Scientist: The target is a DUF1016 N-terminal domain-containing protein from Actinomycetes, possibly just one domain of it.

Its sequence is: MASPHDDLEPAGYAELLTDLKARVRATQFRAARAANTEVLRLYWSIGHDILERQRTAGWGSKVVDRLASDLQREFPDQRGWSRRNLLYMRTFALTWPDAGFVQQPVAQLPWGHVTVLLSRLKTTDDRDWYAERSAVEGWSRGMLEYHIKLDLRRALGAAPTNFAGALDAADSERS

The starting design, a 75-residue minibinder, is: MTKAEAFRIIYIGLHSGKVKLSRSQKRRLLRITDRQFKLYEKMKKSGGSGLSAAEKAELDAAAELAYLIQRILKQ

A model of the two together, with the target as the first chain:
């Protein structure tokens, strides 16, 4: 049954439109991921430079404070230049000391996820495990925080739990 | 056990990939988690501003777990 719009939709139009929509979305996704990776490269490089200057030139905590103030002044519309965030950048470079960190799952994560890994976990092994799971499974920052709180790494390796009993309890539990 | 404790056990079981659900068990879980899922979804959309005082008081760890459970079930 022809619609009033058949003359305006030549053969193959719907297929092309579907393909174009998919292509646009895929390109925008790749561009966003590339931009995120460049922000992580920048933050890593800043953290690396702070570590090197503290080691070789004796930069103290007050120099980091001054750096935060000066960067905020230069980039007043940006929120990433606090002393606290600079210290996260330093810990980031310490945790993954190879500039090739872009090959690691952590390079796929937004900075907010990275700061959760750095603040909530103590070992590189745990940081790597949660970074990989976050990247592969697409965890939001809240999901990552919750999975760390659940101690998901250990829980997945443990003996089976009482799933059936929990299901029954959830079905009947009130209040 | 609390609803949050039960939902935690359920979520870990599902996430592990070691629990197979029948279609009736899946429907049961969707029903059990529905109220908390909708509450969490409303919170996410509004940032909390659209929640009543009663809804804010009900929002807890169980709501986030219910959301995560339904995400797995709907894959």
């Amino acid at each position: 049954m022809a619609s009033p719009h058949d003359d305006l939709e030549p053969a193959g139009y719907a297929e092309l439109l579907t393909d174009l929509k998919a292509r646009v979305r895929a390109t925008q996704f790749r561009a966003a991921r590339a931009a995120n990776t460049e922000v992580l490269r920048l933050y890593w490089s800043i953290g690396h430079d702070i570590l090197e200057r503290q080691r070789t030139a004796g930069w103290g905590s007050k120099v980091v404070d001054r750096l935060a103030s000066d960067l905020q002044r230069e980039f007043p519309d940006q929120r990433g230049w606090s002393r606290r965030n600079l210290l996260y950048m330093r810990t980031f470079a310490l945790t993954w000391p190879d500039a090739g960190f872009v090959q690691q799952p952590v390079a796929q994560l937004p900075w907010g996820h990275v700061t959760v890994l750095l603040s909530r976990l103590k070992t590189t092994d745990d940081r790597d495990w949660y970074a990989e799971r976050s990247a592969v499974e697409g965890w939001s920052r809240g999901m990552l925080e919750y999975h760390i709180k659940l101690d998901l790494r250990r829980a997945l390796g443990a003996a089976p739990t009482n799933f059936a009993g929990a299901l029954d309890a959830a079905d009947s539990e009130r209040s | 056990m609390t609803k949050a404790e039960a939902f935690r056990i359920i979520y870990i079981g599902l996430h592990s990939g070691k629990v197979k659900l029948s279609r009736s068990q899946k429907r049961r879980l969707l029903r059990i988690t529905d109220r908390q899922f909708k509450l969490y979804e409303k919170m996410k959309k509004s940032g909390g501003s659209g929640l009543s005082a009663a809804e804010k008081a009900e929002l807890d760890a169980a709501a986030e777990l219910a959301y995560l459970i339904q995400r797995i079930l709907k894959q």

What is the site like?

Colleague: All structures and binding effects here are computed, not measured. One part of the target site includes E137, M143, Y146 and L150. Another offers nonpolar F163, A166, L167 and A170 beside acidic D168 and D171. Binder helix 3 faces the first, helix 2 faces the second, and helix 1 spans both.

Scientist: Call the best design so far the reference. How does I9L in helix 1 compare?

Colleague: Predicted affinity is lower, so I9 stays. Both isomers rest against target A166, and the contacts don't explain the difference.

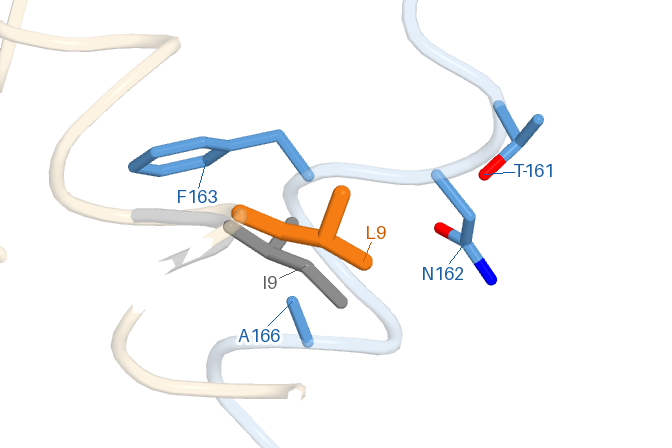
I9L near target F163 and A166, with the old side chain gray, the new one orange and target residues blue. Only one of the repeated predictions is pictured each time, with dashes for its possible hydrogen bonds; the text goes by what most predictions agree on, which may be fewer bonds.

Scientist: What about Q25E in helix 2 with E64R in helix 3?

Colleague: Computed binding goes up, and this variant becomes the reference. Position 25 has no lasting target contact either way, while R64 lies against target Y146 as the glutamate does. Elsewhere, binder A6 gains contact with target A169, and binder R35 forms a salt bridge with target D171. A positive side chain may suit the aromatic ring better than a negative one, but the pair shares the credit.

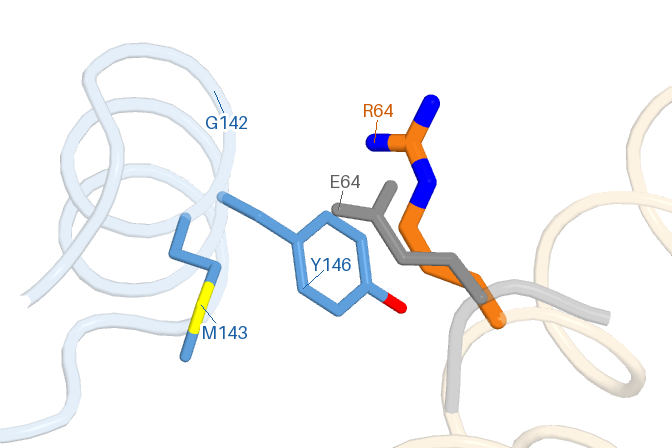
E64R beside target G142, M143 and Y146.

Scientist: And I32T in helix 2?

Colleague: It is expected to reduce affinity. Isoleucine packs against target A170 and D171, whereas threonine keeps A170 and hydrogen-bonds to D171. Binder K3 gains a hydrogen bond to the A170 backbone, but the R35 salt bridge goes, as does binder R71's contact with target M143. The new bonds apparently don't repay those losses.

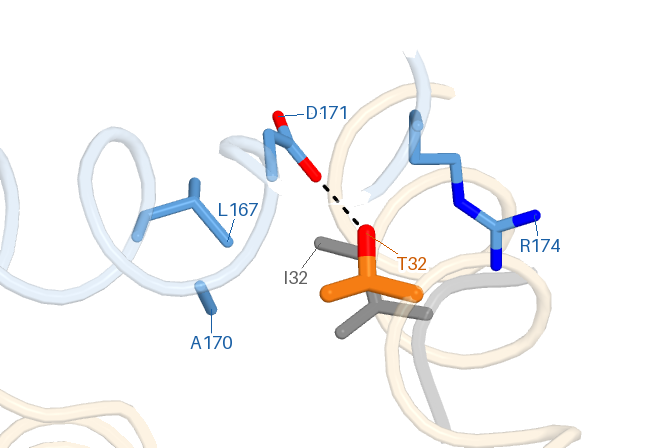
I32T beside target L167, A170 and D171.

Scientist: What does L65T do in helix 3?

Colleague: It is predicted to be deleterious. Packing against target Y146 gives way to a hydrogen bond with it, and binder R8 loses its bond to the backbone of target L150. Leucine's larger nonpolar surface probably suits the ring better.

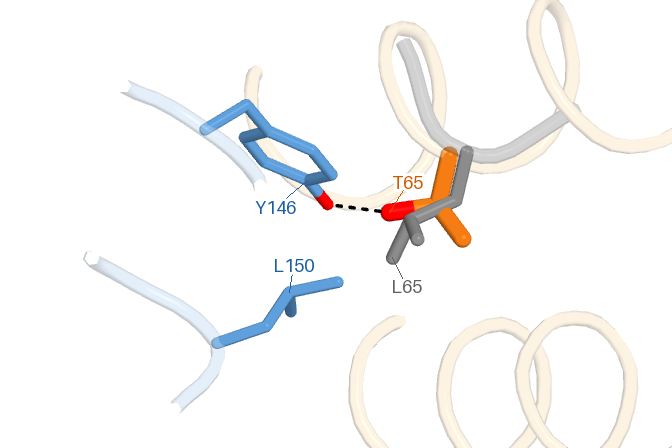
L65T with target Y146 and L150.

Scientist: How about R28V with R31H, both in helix 2?

Colleague: That variant is far less likely to bind, by the model, and has no reliable placement. In the reference, R28 lies along target L167 and D171 and forms salt bridges with D168 and D171, while R31 only grazes D171. Losing R28's charge pairing is a plausible cause, though neither substitution is isolated.

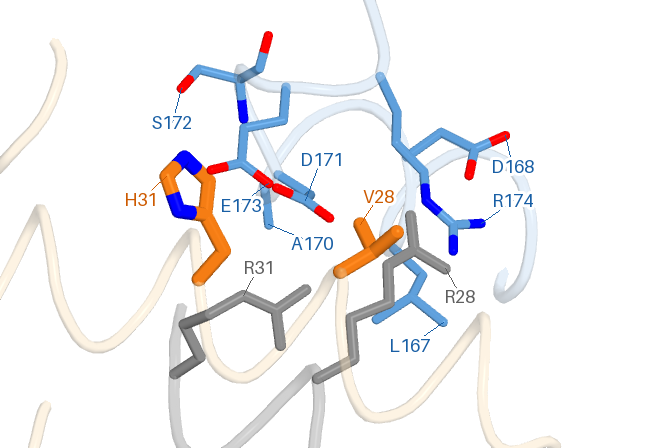
R28V and R31H laid onto the earlier design's pose, near target L167, D168 and D171.

Scientist: And F7I with S16A, in helix 1?

Colleague: Computed binding goes down sharply. F7 rests on target A170, which isoleucine hardly reaches. Position 16 only brushes target L156 as either residue. The ring may be needed to cover the small alanine, but S16A could also contribute.

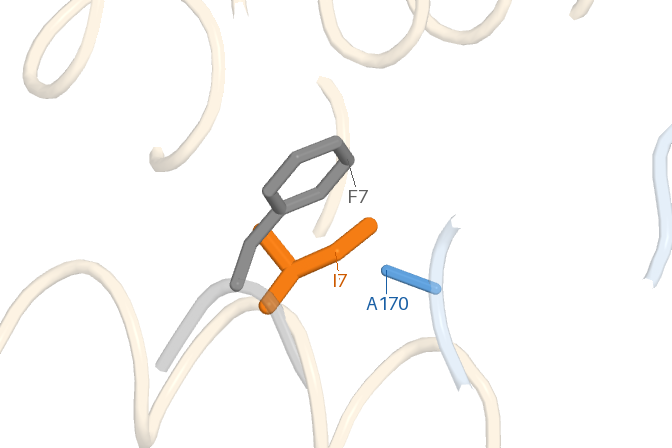
F7I beside target A170.

Scientist: What happens with R8V in helix 1 and A61M in helix 3?

Colleague: Predicted affinity is much lower, with no dependable bound arrangement. R8 normally lies against target L150 and hydrogen-bonds to its backbone, a bond valine's side chain cannot make. A61 just skims target Y146, so methionine might crowd it. Either could be responsible.

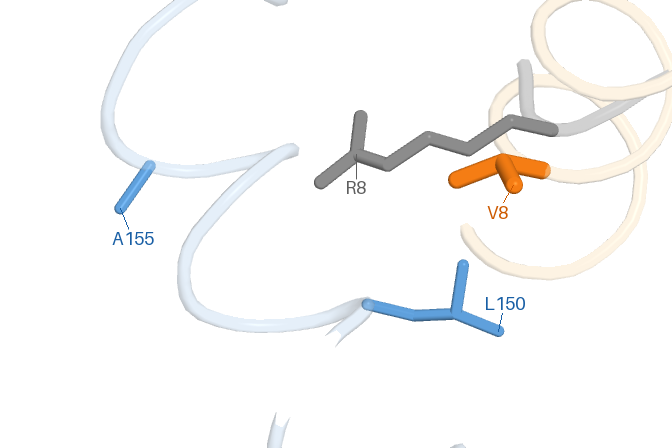
R8V with target L150 and A155.

Scientist: What about R64M and L68K in helix 3?

Colleague: Together they are expected to reduce affinity greatly, and the binder's position becomes uncertain. Both original residues contact target Y146. Removing one charge and placing another where leucine sits may spoil the packing around that ring.

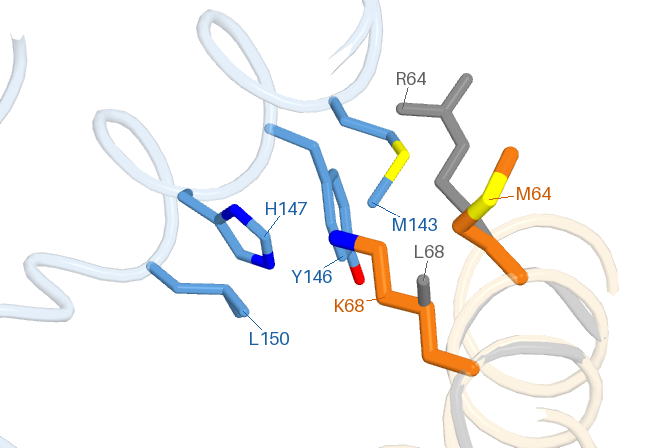
R64M and L68K laid onto the earlier design's pose, near target M143 and Y146.

Scientist: And R64A alone?

Colleague: It is predicted to be strongly deleterious. Alanine touches target M143 instead of Y146, and the interface rearranges. Binder Y11, L68 and R71 lose their packing against target L150, Y146 and M143, respectively. Binder K3 now reaches target S175, and R71 bonds to the backbone of target E137. This suggests that the long arginine helps hold helix 3 in place.

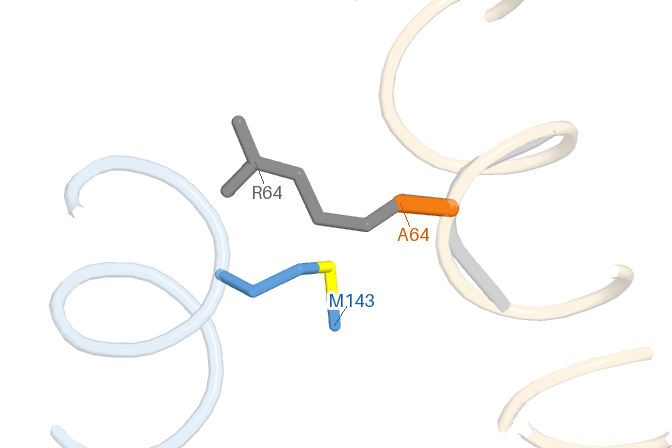
R64A near target M143, with the old binder laid onto the new pose.

Scientist: How does R64G fare with R71Q, also in helix 3?

Colleague: Computed binding goes down. The arginines contact target Y146 and M143, but neither replacement holds a steady contact, and binder L29 loses target L167. The contacts don't explain why this costs less than R64A.

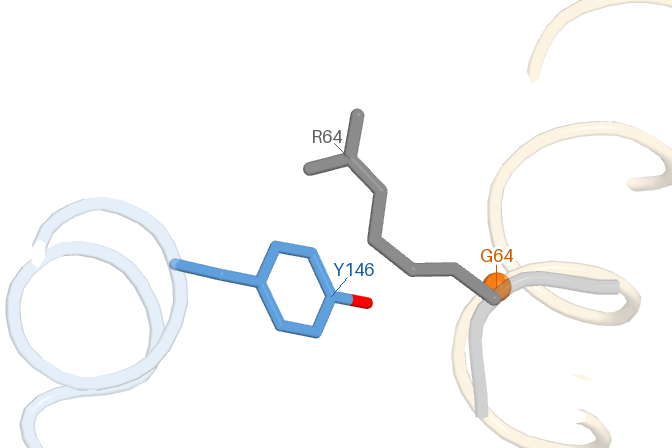
R64G beside target Y146.

Scientist: What about I10V in helix 1?

Colleague: It is predicted to be about neutral, and the reference keeps I10. Valine, one carbon smaller, retains target F163 and A166 but loses L167, so that particular contact seems dispensable.

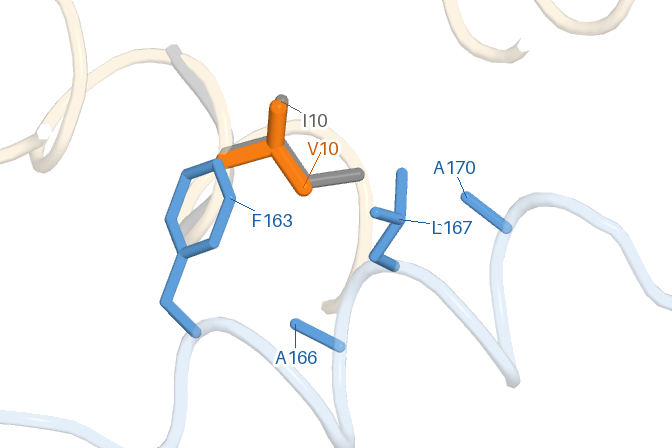
I10V among target F163, A166 and L167.

Scientist: And I10V combined with R64F?

Colleague: By the model, this variant is less likely to bind. V10 again loses target L167, while F64 keeps the contact with target Y146. Binder A6 loses target A169, and the R35 salt bridge disappears. Since I10V alone changes little, R64F is the likelier cause, suggesting that simply touching Y146 is not enough.

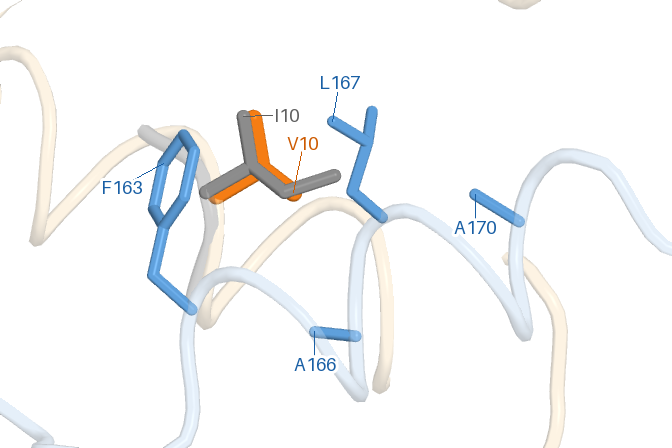
I10V with target F163, A166, L167 and A170.

Scientist: What do I32Y and R64I do together?

Colleague: Predicted affinity is lower. Y32 keeps target A170 and D171 and adds a hydrogen bond to D171, and I64 still meets target Y146. Binder E25 gains target L167, but binder R28 loses both its packing and its salt bridge with D171. Tyrosine may compete for that aspartate, though its effect can't be separated from losing R64.

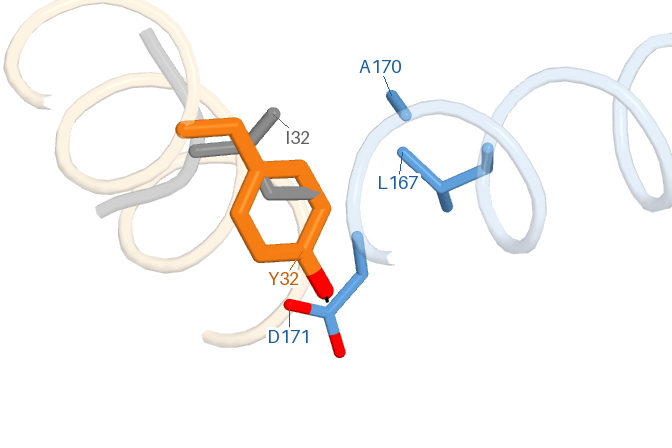
I32Y beside target L167, A170 and D171.

Scientist: And I32M by itself?

Colleague: Computed binding drops steeply, and no trustworthy pose emerges. Isoleucine's compact, branched, nonpolar shape may fit against target A170 and D171 in a way that neither flexible methionine nor polar threonine matches.

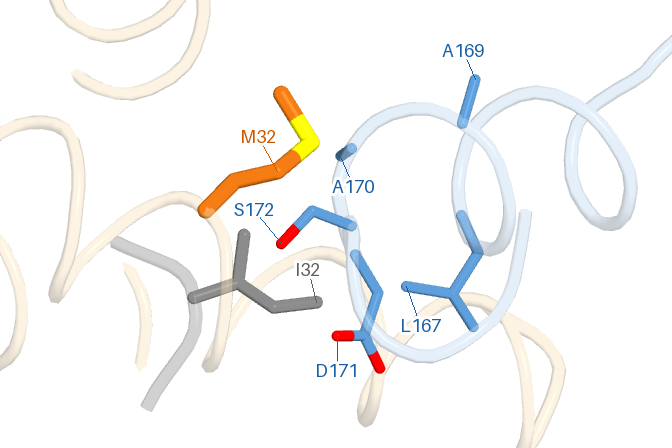
I32M laid onto the earlier design's pose, near target L167, A170 and D171.

Scientist: How about K3Y in helix 1 with L65V in helix 3?

Colleague: The model makes this variant much less likely to bind and cannot place it with confidence. In the reference, K3 touches target A170 and L65 touches target Y146. Valine may be too short, or tyrosine too bulky, but the pair leaves that open.

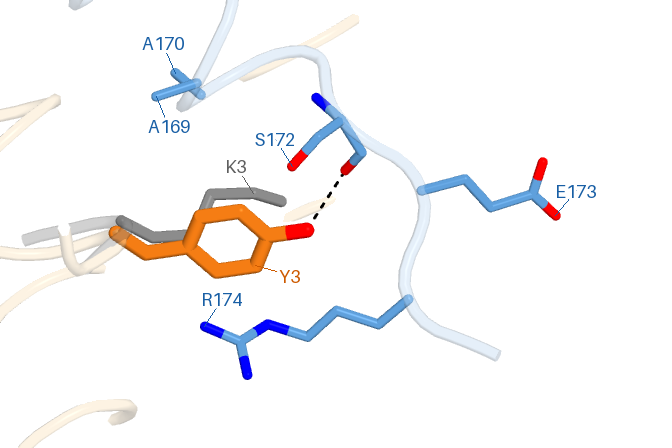
K3Y near target A169, A170 and E173.

Scientist: What does H15Y do in helix 1?

Colleague: It is expected to enhance affinity, and this variant becomes the reference. Histidine hydrogen-bonds to target E137 and sits against L152 and L156. Tyrosine keeps all that, adds packing against E137 and hydrogen-bonds to target R133. Its longer reach and hydroxyl probably let it link the polar residues while its ring covers the leucines. Binder I9 and I12 also gain target P160, and I12 gains target A159.

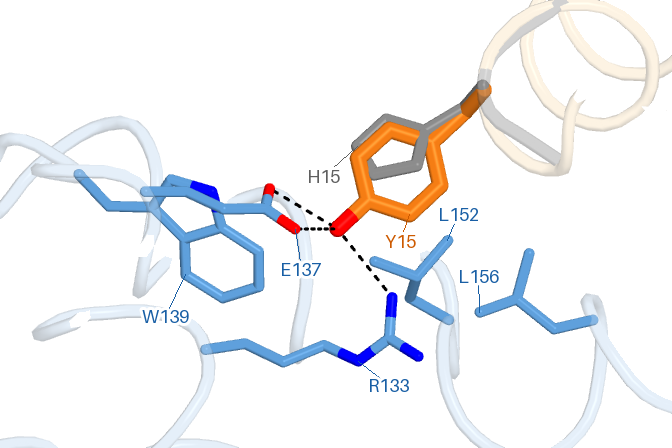
H15Y among target R133, E137, L152 and L156.

Scientist: Which design is best overall?

Colleague: The one carrying H15Y, Q25E and E64R. By the model, it is far more likely to bind than the start, and its interface is predicted with confidence.

Its sequence is: MTKAEAFRIIYIGLYSGKVKLSRSEKRRLLRITDRQFKLYEKMKKSGGSGLSAAEKAELDAAARLAYLIQRILKQ

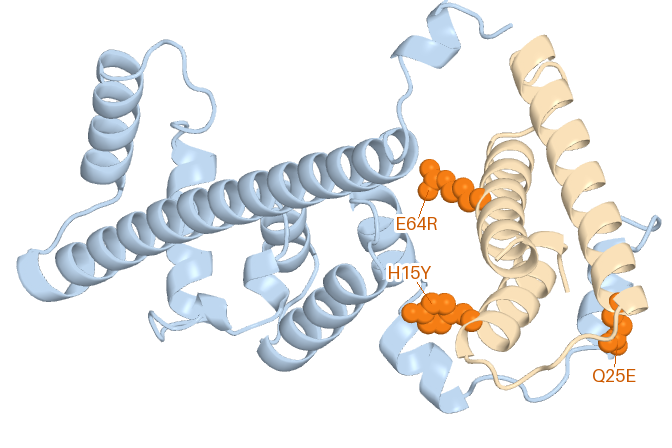
The final complex, with the target pale blue, the binder pale orange and the H15Y, Q25E and E64R side chains as orange spheres.

Scientist: So what does this target want from a binder?

Colleague: The predictions favor nonpolar cover for target F163, A166, L167 and A170, including binder F7, isoleucine at 9 and 32, and isoleucine or valine at 10. They favor arginines at binder 28 and 35 facing the acidic patch of target D168 and D171. Around target Y146, they prefer arginine at binder 64 with leucines at 65 and 68. Binder R8 supplies a hydrogen bond to the backbone of target L150, and tyrosine at binder 15 reaches target R133 and E137. Support for F7, R8, R28 and L68 comes from paired substitutions, and for R35 from contacts alone.

The predictions argue against shortening R64 or making it nonpolar, reshaping I32, and trading packing at 32 or 65 for a hydrogen bond. An added hydrogen bond appears most useful when the existing packing and salt bridges survive.